Biochemist: The target is creatinine amidohydrolase, with this sequence: MHSFIPPQRFFPYLSWTDIDSMEDKENVVIVQPIGAIEQHGPHLPIAVDAAISLGVLGKALEKLPPEIPCYALPCLYYGKSNEHWGFPGTITLSANTLISVISEVAQSIYRSGFRKLILMNSHGGQPQIMDIVARDIHQKYQDFSLFPFLLGESLILLRNY

The starting design is a 63-residue minibinder: EEVPVAADEVGQAATGPELDGIILYELLMNPKLVEQLAQNDDRATVGDYVFVYRDEDLYRRRR

Computed backbone of the complex, before any changes:
Amino acid sequence: MHSFIPPQRFFPYLSWTDIDSMEDKENVVIVQPIGAIEQHGPHLPIAVDAAISLGVLGKALEKLPPEIPCYALPCLYYGKSNEHWGFPGTITLSANTLISVISEVAQSIYRSGFRKLILMNSHGGQPQIMDIVARDIHQKYQDFSLFPFLLGESLILLRNY
Amino acid sequence: EEVPVAADEVGQAATGPELDGIILYELLMNPKLVEQLAQNDDRATVGDYVFVYRDEDLYRRRR
């Protein structure tokens, strides 16, 4: 369930009383990984971007000093991949649906008392959606900081620029 | 002068997942950085550093 995320950093493994009793929530960073299900050539799985991204997140969380509270949400594997409709196995949400899903997740995190959310996006086809959500949520909750963070594309680890 | 945080941390250019991991770690270590980048056009001042996030990279310089 937690994949590459250290279990003690995986938000759904907290009890409601752990969350309720947490101090200094405004300084706790929550991470929402957001991926996509789409083609990456004839020989790679359609989930490779998400898998690499969760590995990157897991390593960063593992290195984080244990006294620094930071938690990751489950990955949203379904993104906006309709530019890949020509390839079997593509799973896509509409832009409006993805905006709604991420906005409602963000509102739930805000309601729990958190104030800092990274939208960790691993798909280059949807960064505009993250920007829209970040702006709209900040307009509604001016003490809530959403930062869209785009990871590099899969298998471009050794990209020549 | 501003330099990439990843290059500053390891003393040489970083690429791909290593770069993403270093930037992400800096964000997770620094809630004020997350706040200011989100609210201040990808710019922040935290401690002795000015940060800029652009082109999928995080840069810093001493102020």

Where does it sit?

Structural biologist: Its second and third helices cover a largely hydrophobic patch, formed by the target's helical Leu57, Ala60 and Leu61 and its strand residues Ile118, Phe147 and Phe149. All structures and outcomes here are computed predictions, untested by experiment.

Biochemist: What does changing the binder's glutamate 56 to serine do?

Structural biologist: Predicted binding is improved. The loop glutamate lies against target Leu150, whereas serine only grazes Leu150, Gly152 and Leu155. Binder Tyr53 gains a hydrogen bond to the target's Leu150 backbone, and binder Asp57 forms a salt bridge with target Arg159, although binder Glu35 loses its bridge to target Lys116. A smaller side chain may let its neighbours settle closer. This mutant becomes the incumbent, the design that further mutants build on and are compared with.

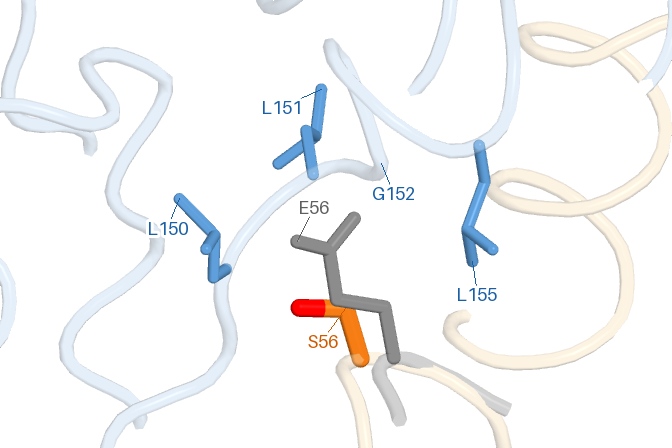
Glutamate 56 to serine, with the old side chain gray, the new one orange, and target Leu150, Gly152 and Leu155 blue. Dashes in these pictures mark polar contacts in a single prediction; the discussion ignores those that don't recur across predictions.

Biochemist: And tyrosine 25 to leucine?

Structural biologist: It ranks far worse. This second-helix tyrosine rests on target Lys63 and Leu64, and with leucine the binder cannot be placed reliably. Leucine may lack the reach and flat face of an aromatic ring.

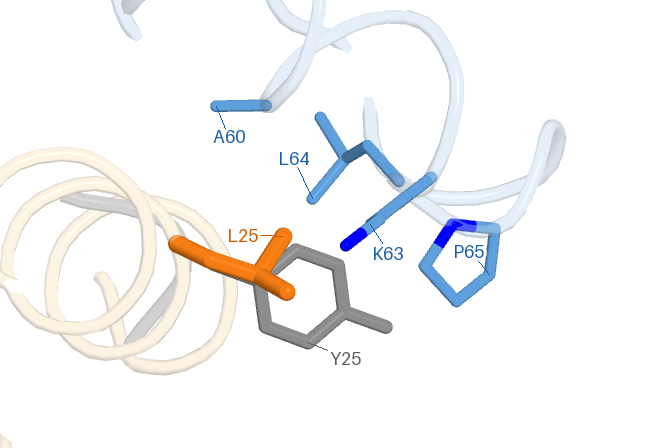
Tyrosine 25 to leucine, beside target Lys63, Leu64 and Pro65.

Biochemist: How about aspartate 42 to methionine?

Structural biologist: The predicted effect is strongly negative. The aspartate only brushes target Phe147, and the mutant has no dependable binding geometry, so contacts don't explain the loss. Perhaps aspartate helps shape its loop.

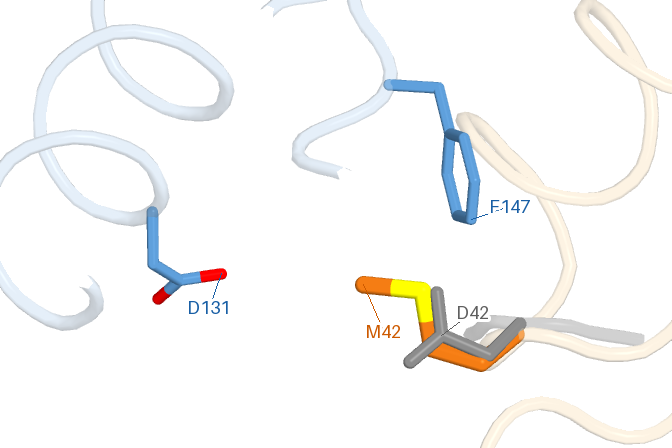
Aspartate 42 to methionine, with target Asp131 and Phe147.

Biochemist: What about isoleucine 23 to methionine?

Structural biologist: Predicted binding is sharply reduced. Isoleucine meets target Phe149 from the second helix, while the mutant's placement is uncertain. Both side chains are hydrophobic, which suggests that the branched shape matters.

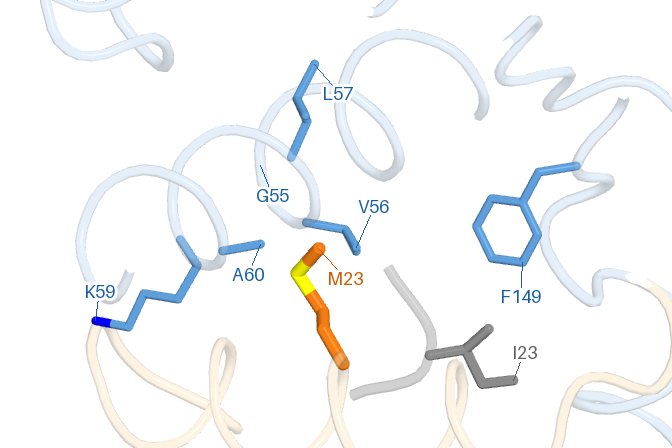
Isoleucine 23 to methionine, overlaid on the earlier pose, with target Val56, Leu57 and Phe149.

Biochemist: Along that helix, what does leucine 27 to glutamine give?

Structural biologist: A much worse rank. Leucine nestles among target Ile118, Phe147 and Phe149, and no convincing complex emerges with glutamine. Burying a polar amide among those oily side chains is probably costly.

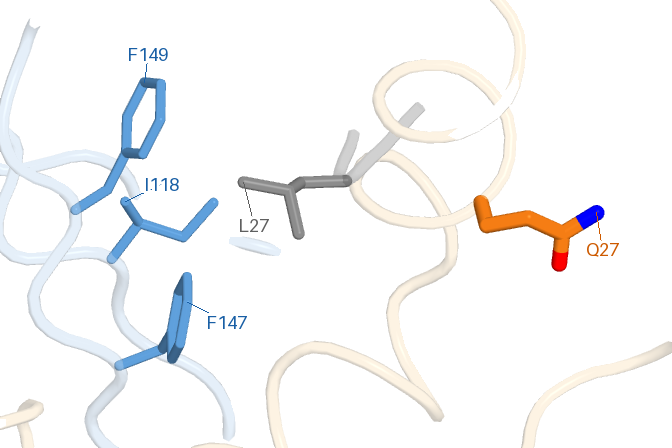
Leucine 27 to glutamine, superimposed on the earlier pose, with target Ile118, Phe147 and Phe149.

Biochemist: Suppose leucine 19 goes to methionine and valine 34 to alanine together?

Structural biologist: Predicted binding is reduced. In the second helix, residue 19 trades a glancing contact with target Arg159 for one with Leu158. In the third, alanine still meets target Ile118, as valine does. Binder Glu35 regains its bridge to target Lys116 and touches Ser145, but binder Leu27, Leu28 and Pro31 lose target Ile118, Leu61 and Asn27, respectively. The packing seems to loosen, though neither mutation can be blamed alone.

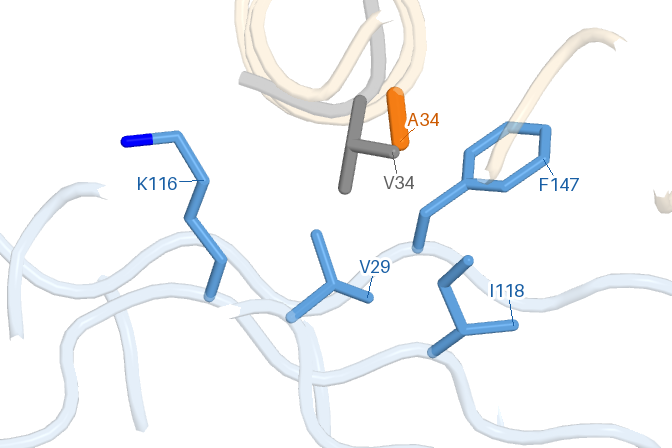
Valine 34 to alanine, near target Val29, Ile118 and Phe147.

Biochemist: How does leucine 24 to arginine fare?

Structural biologist: Far worse than the incumbent. This second-helix leucine is surrounded by target Val56, Leu57, Ala60, Met120 and Phe149. The mutant has no trustworthy pose, plausibly because that pocket offers nothing to offset a buried charge.

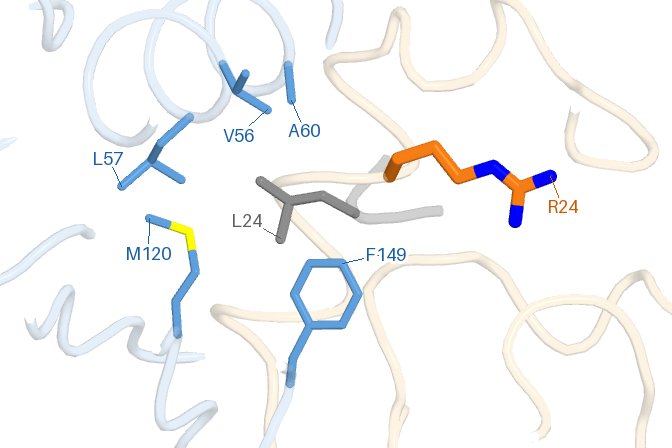
Leucine 24 to arginine, overlaid on the earlier pose, with target Leu57, Met120 and Phe149.

Biochemist: And aspartate 42 to tyrosine?

Structural biologist: Predicted binding is greatly reduced, and the binder's position is unclear. Aspartate's faint contact with target Phe147 again explains little. Like methionine, tyrosine is larger and uncharged, so the loop may need a short polar residue.

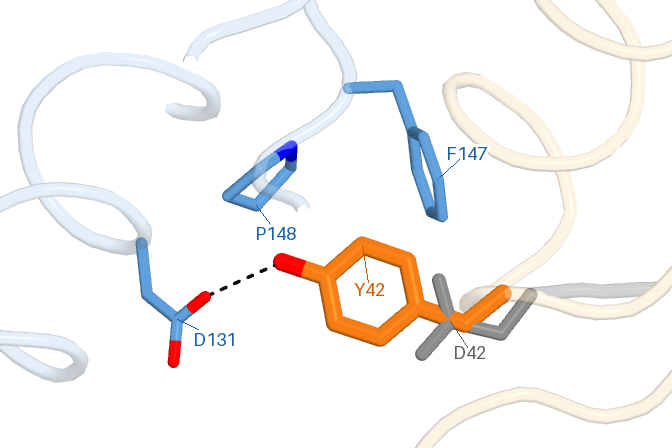
Aspartate 42 to tyrosine, with target Asp131, Phe147 and Pro148.

Biochemist: What happens with aspartate 20 to isoleucine?

Structural biologist: There is a large negative predicted effect. From the second helix, aspartate touches target Leu151 and hydrogen-bonds to the Gly152 backbone. Isoleucine's side chain cannot make that bond, which may be why the mutant finds no clear seat.

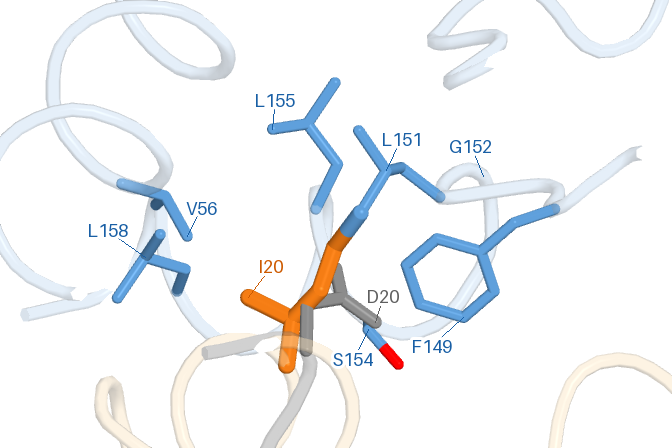
Aspartate 20 to isoleucine, near target Val56, Leu151 and Gly152.

Biochemist: What about alanine 38 to glutamine?

Structural biologist: That mutant ranks much worse. Alanine tucks the third helix against target Ser145 and Phe147, whereas glutamine leaves the complex poorly defined. There is probably too little room for a long side chain.

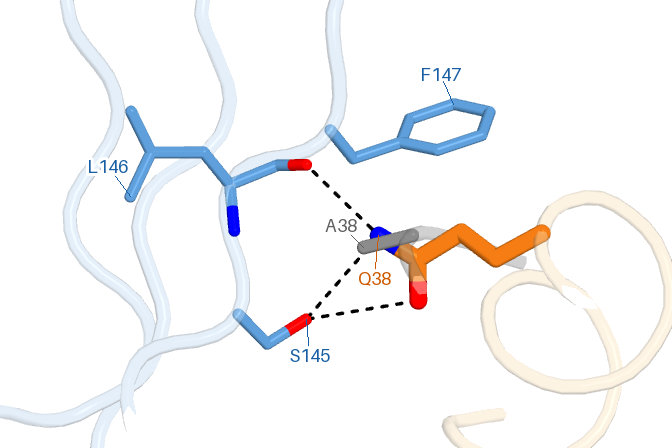
Alanine 38 to glutamine, beside target Ser145, Leu146 and Phe147.

Biochemist: And glycine 21 to valine with phenylalanine 51 to tyrosine?

Structural biologist: The predicted effect is positive, and both mutations join the incumbent. Glycine scarcely reaches target Val56 and Ala60, but valine packs against both, plus Lys59 and Lys63. Binder Asp20 also gains target Val56, while binder Asp57 loses its bridge to target Arg159. Residue 51, in the second strand, has no persistent target contact either way. Valine plausibly fills a gap beside the second helix, but the two contributions cannot be separated.

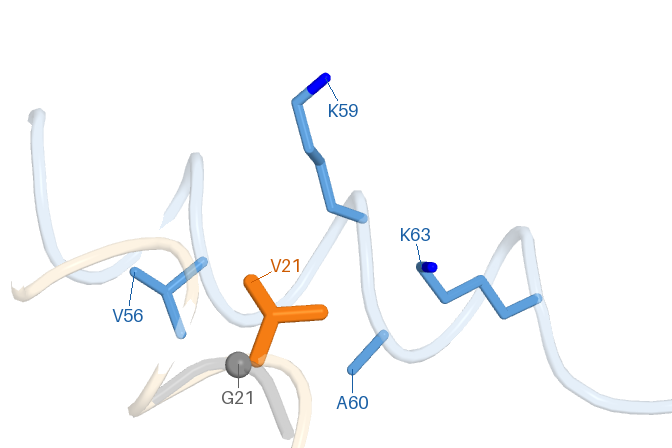
Glycine 21 to valine, with target Val56, Lys59, Ala60 and Lys63.

Biochemist: How about leucine 27 to phenylalanine with glutamate 35 to phenylalanine?

Structural biologist: Predicted binding is steeply reduced. In the incumbent, Leu27 contacts target Ile118, Phe147 and Phe149, and the third helix's Glu35 leans on target Lys116. The mutant cannot be positioned with confidence. Either ring might crowd the interface, or the lost charge might matter.

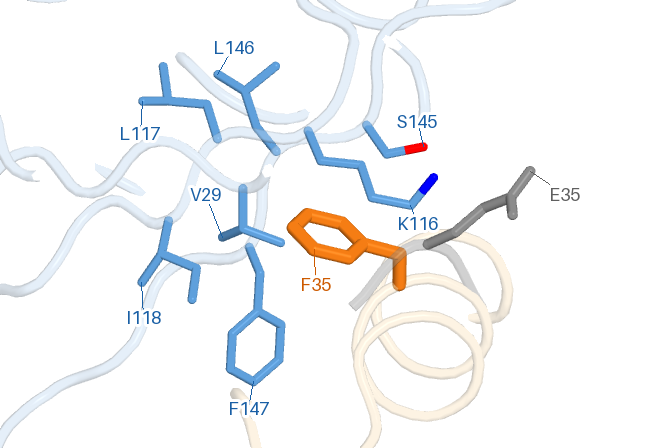
Glutamate 35 to phenylalanine, near target Lys116, Ile118 and Ser145.

Biochemist: What does valine 34 to tyrosine do?

Structural biologist: It ranks worse. Valine touches only target Ile118, while tyrosine adds Lys116, Ser145 and Phe147 and hydrogen-bonds to the Leu117 and Ser145 backbones. Binder Glu35 and Ser56 gain hydrogen bonds too. However, binder Leu27 loses target Ile118 and Phe149, and binder Pro31 loses target Asn27. The ring seems to make its contacts at its neighbours' expense.

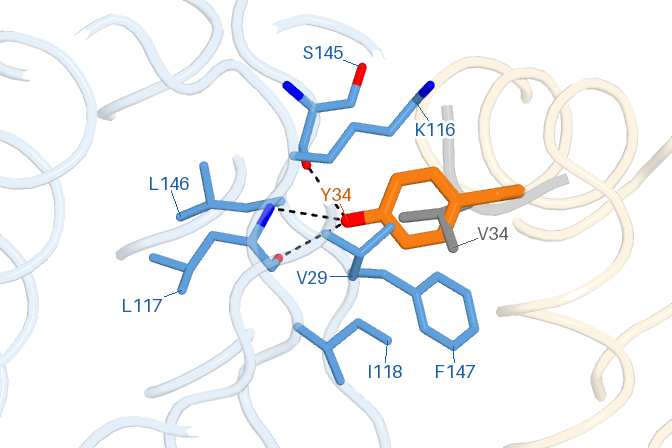
Valine 34 to tyrosine, with target Lys116, Leu117, Ile118 and Ser145.

Biochemist: And glutamate 35 to proline with aspartate 55 to serine?

Structural biologist: The pair has a strongly negative predicted effect. Glutamate rests on target Lys116, the loop aspartate has no lasting target contact, and the mutant's pose is unresolved. Proline could disrupt the third helix, though the serine may contribute as well.

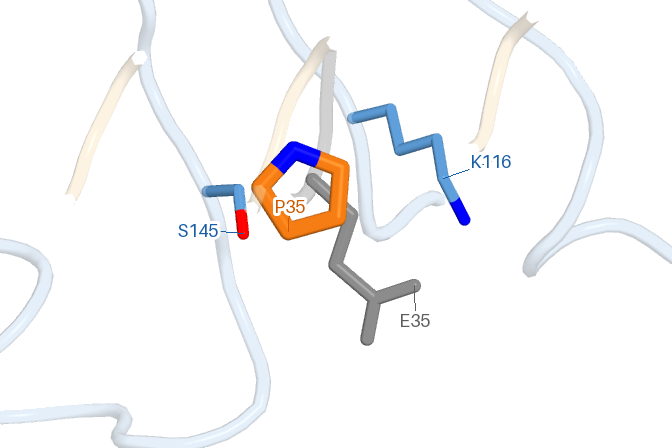
Glutamate 35 to proline, beside target Lys116 and Ser145.

Biochemist: What about leucine 19 to alanine?

Structural biologist: Predicted binding is improved, so this mutant becomes the incumbent. Neither side chain touches the target consistently, and contacts offer no explanation. Alanine favors helices and would expose less greasy surface, but that reason is conjecture.

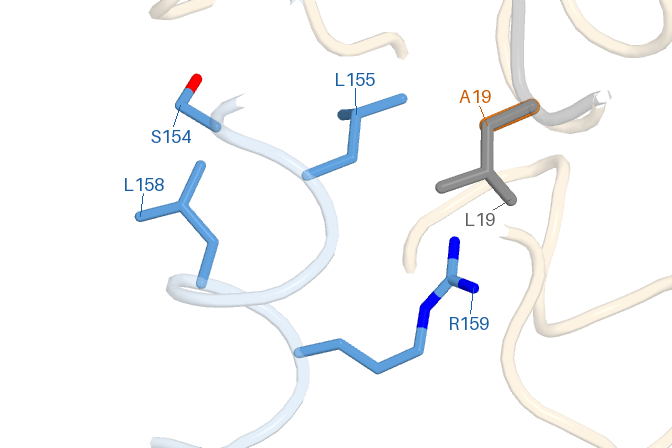
Leucine 19 to alanine, with target Leu155, Leu158 and Arg159.

Biochemist: How does proline 31 to tryptophan compare?

Structural biologist: Its predicted effect is negative. This third-helix proline meets target Asn27, Val29 and Lys116, and tryptophan exchanges Asn27 for Ile118 and Ser145. Binder Leu24, Val34 and Ser56 gain contacts, but Leu27 and Val34 both lose target Ile118, and binder Glu35 loses target Lys116. The bulky indole appears to displace existing packing.

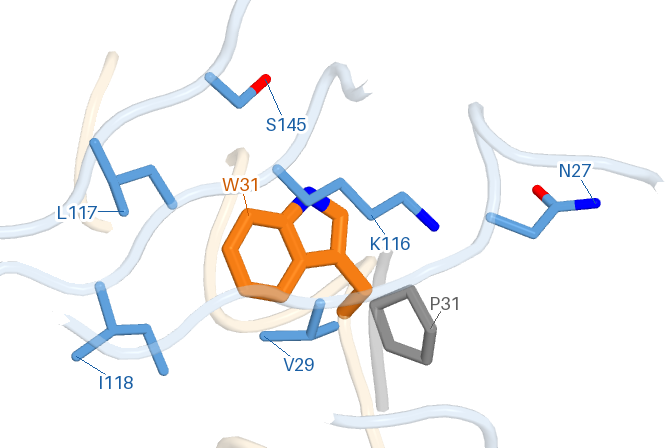
Proline 31 to tryptophan, near target Asn27, Val29, Lys116 and Ile118.

Biochemist: And tyrosine 25 to phenylalanine?

Structural biologist: Predicted binding is essentially unchanged, and the incumbent keeps tyrosine. Phenylalanine retains target Lys63 and Leu64 but drops Pro65, while binder Glu35 picks up target Ser145. Set beside the leucine mutant, this suggests that the ring matters more than the hydroxyl.

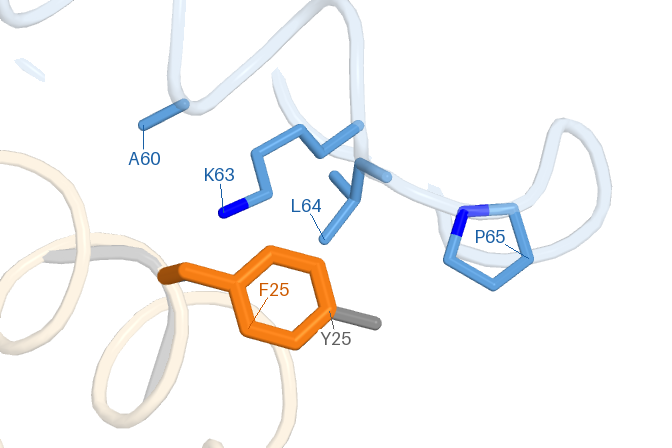
Tyrosine 25 to phenylalanine, beside target Lys63, Leu64 and Pro65.

Biochemist: Which design ranks best overall?

Structural biologist: The one carrying Ala19, Val21, Tyr51 and Ser56. It ranks far better than the start, with a confidently predicted interface: EEVPVAADEVGQAATGPEADVIILYELLMNPKLVEQLAQNDDRATVGDYVYVYRDSDLYRRRR

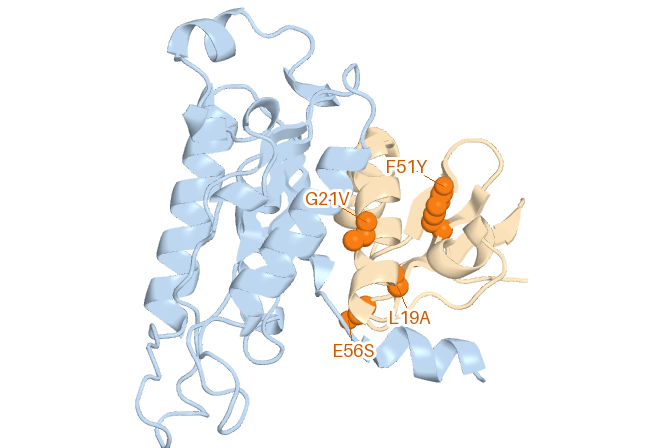
The whole final complex, with the target pale blue, the binder pale orange, and side chains that differ from the start as orange spheres.

Biochemist: So what does this target want from a binder?

Structural biologist: The predictions favor a closely fitted hydrophobic face on the second helix. That means branched Ile23, Leu24 and Leu27 around target Phe149, and an aromatic residue 25 against target Lys63 and Leu64. Binder Asp20 adds a hydrogen bond to the target backbone, and Val21, favored together with Tyr51, extends the packing. Binder Leu28, Met29, Leu37, Gln39 and Tyr53 also carry the interface, though no mutant probes them.

On the third helix, the predictions prefer compact Pro31, Val34 and Ala38, and at the binder's margins, Ala19, Asp42 and Ser56. They disfavor charged or polar groups in the hydrophobic centre, and bulky replacements against the target's strands, even when those add contacts of their own.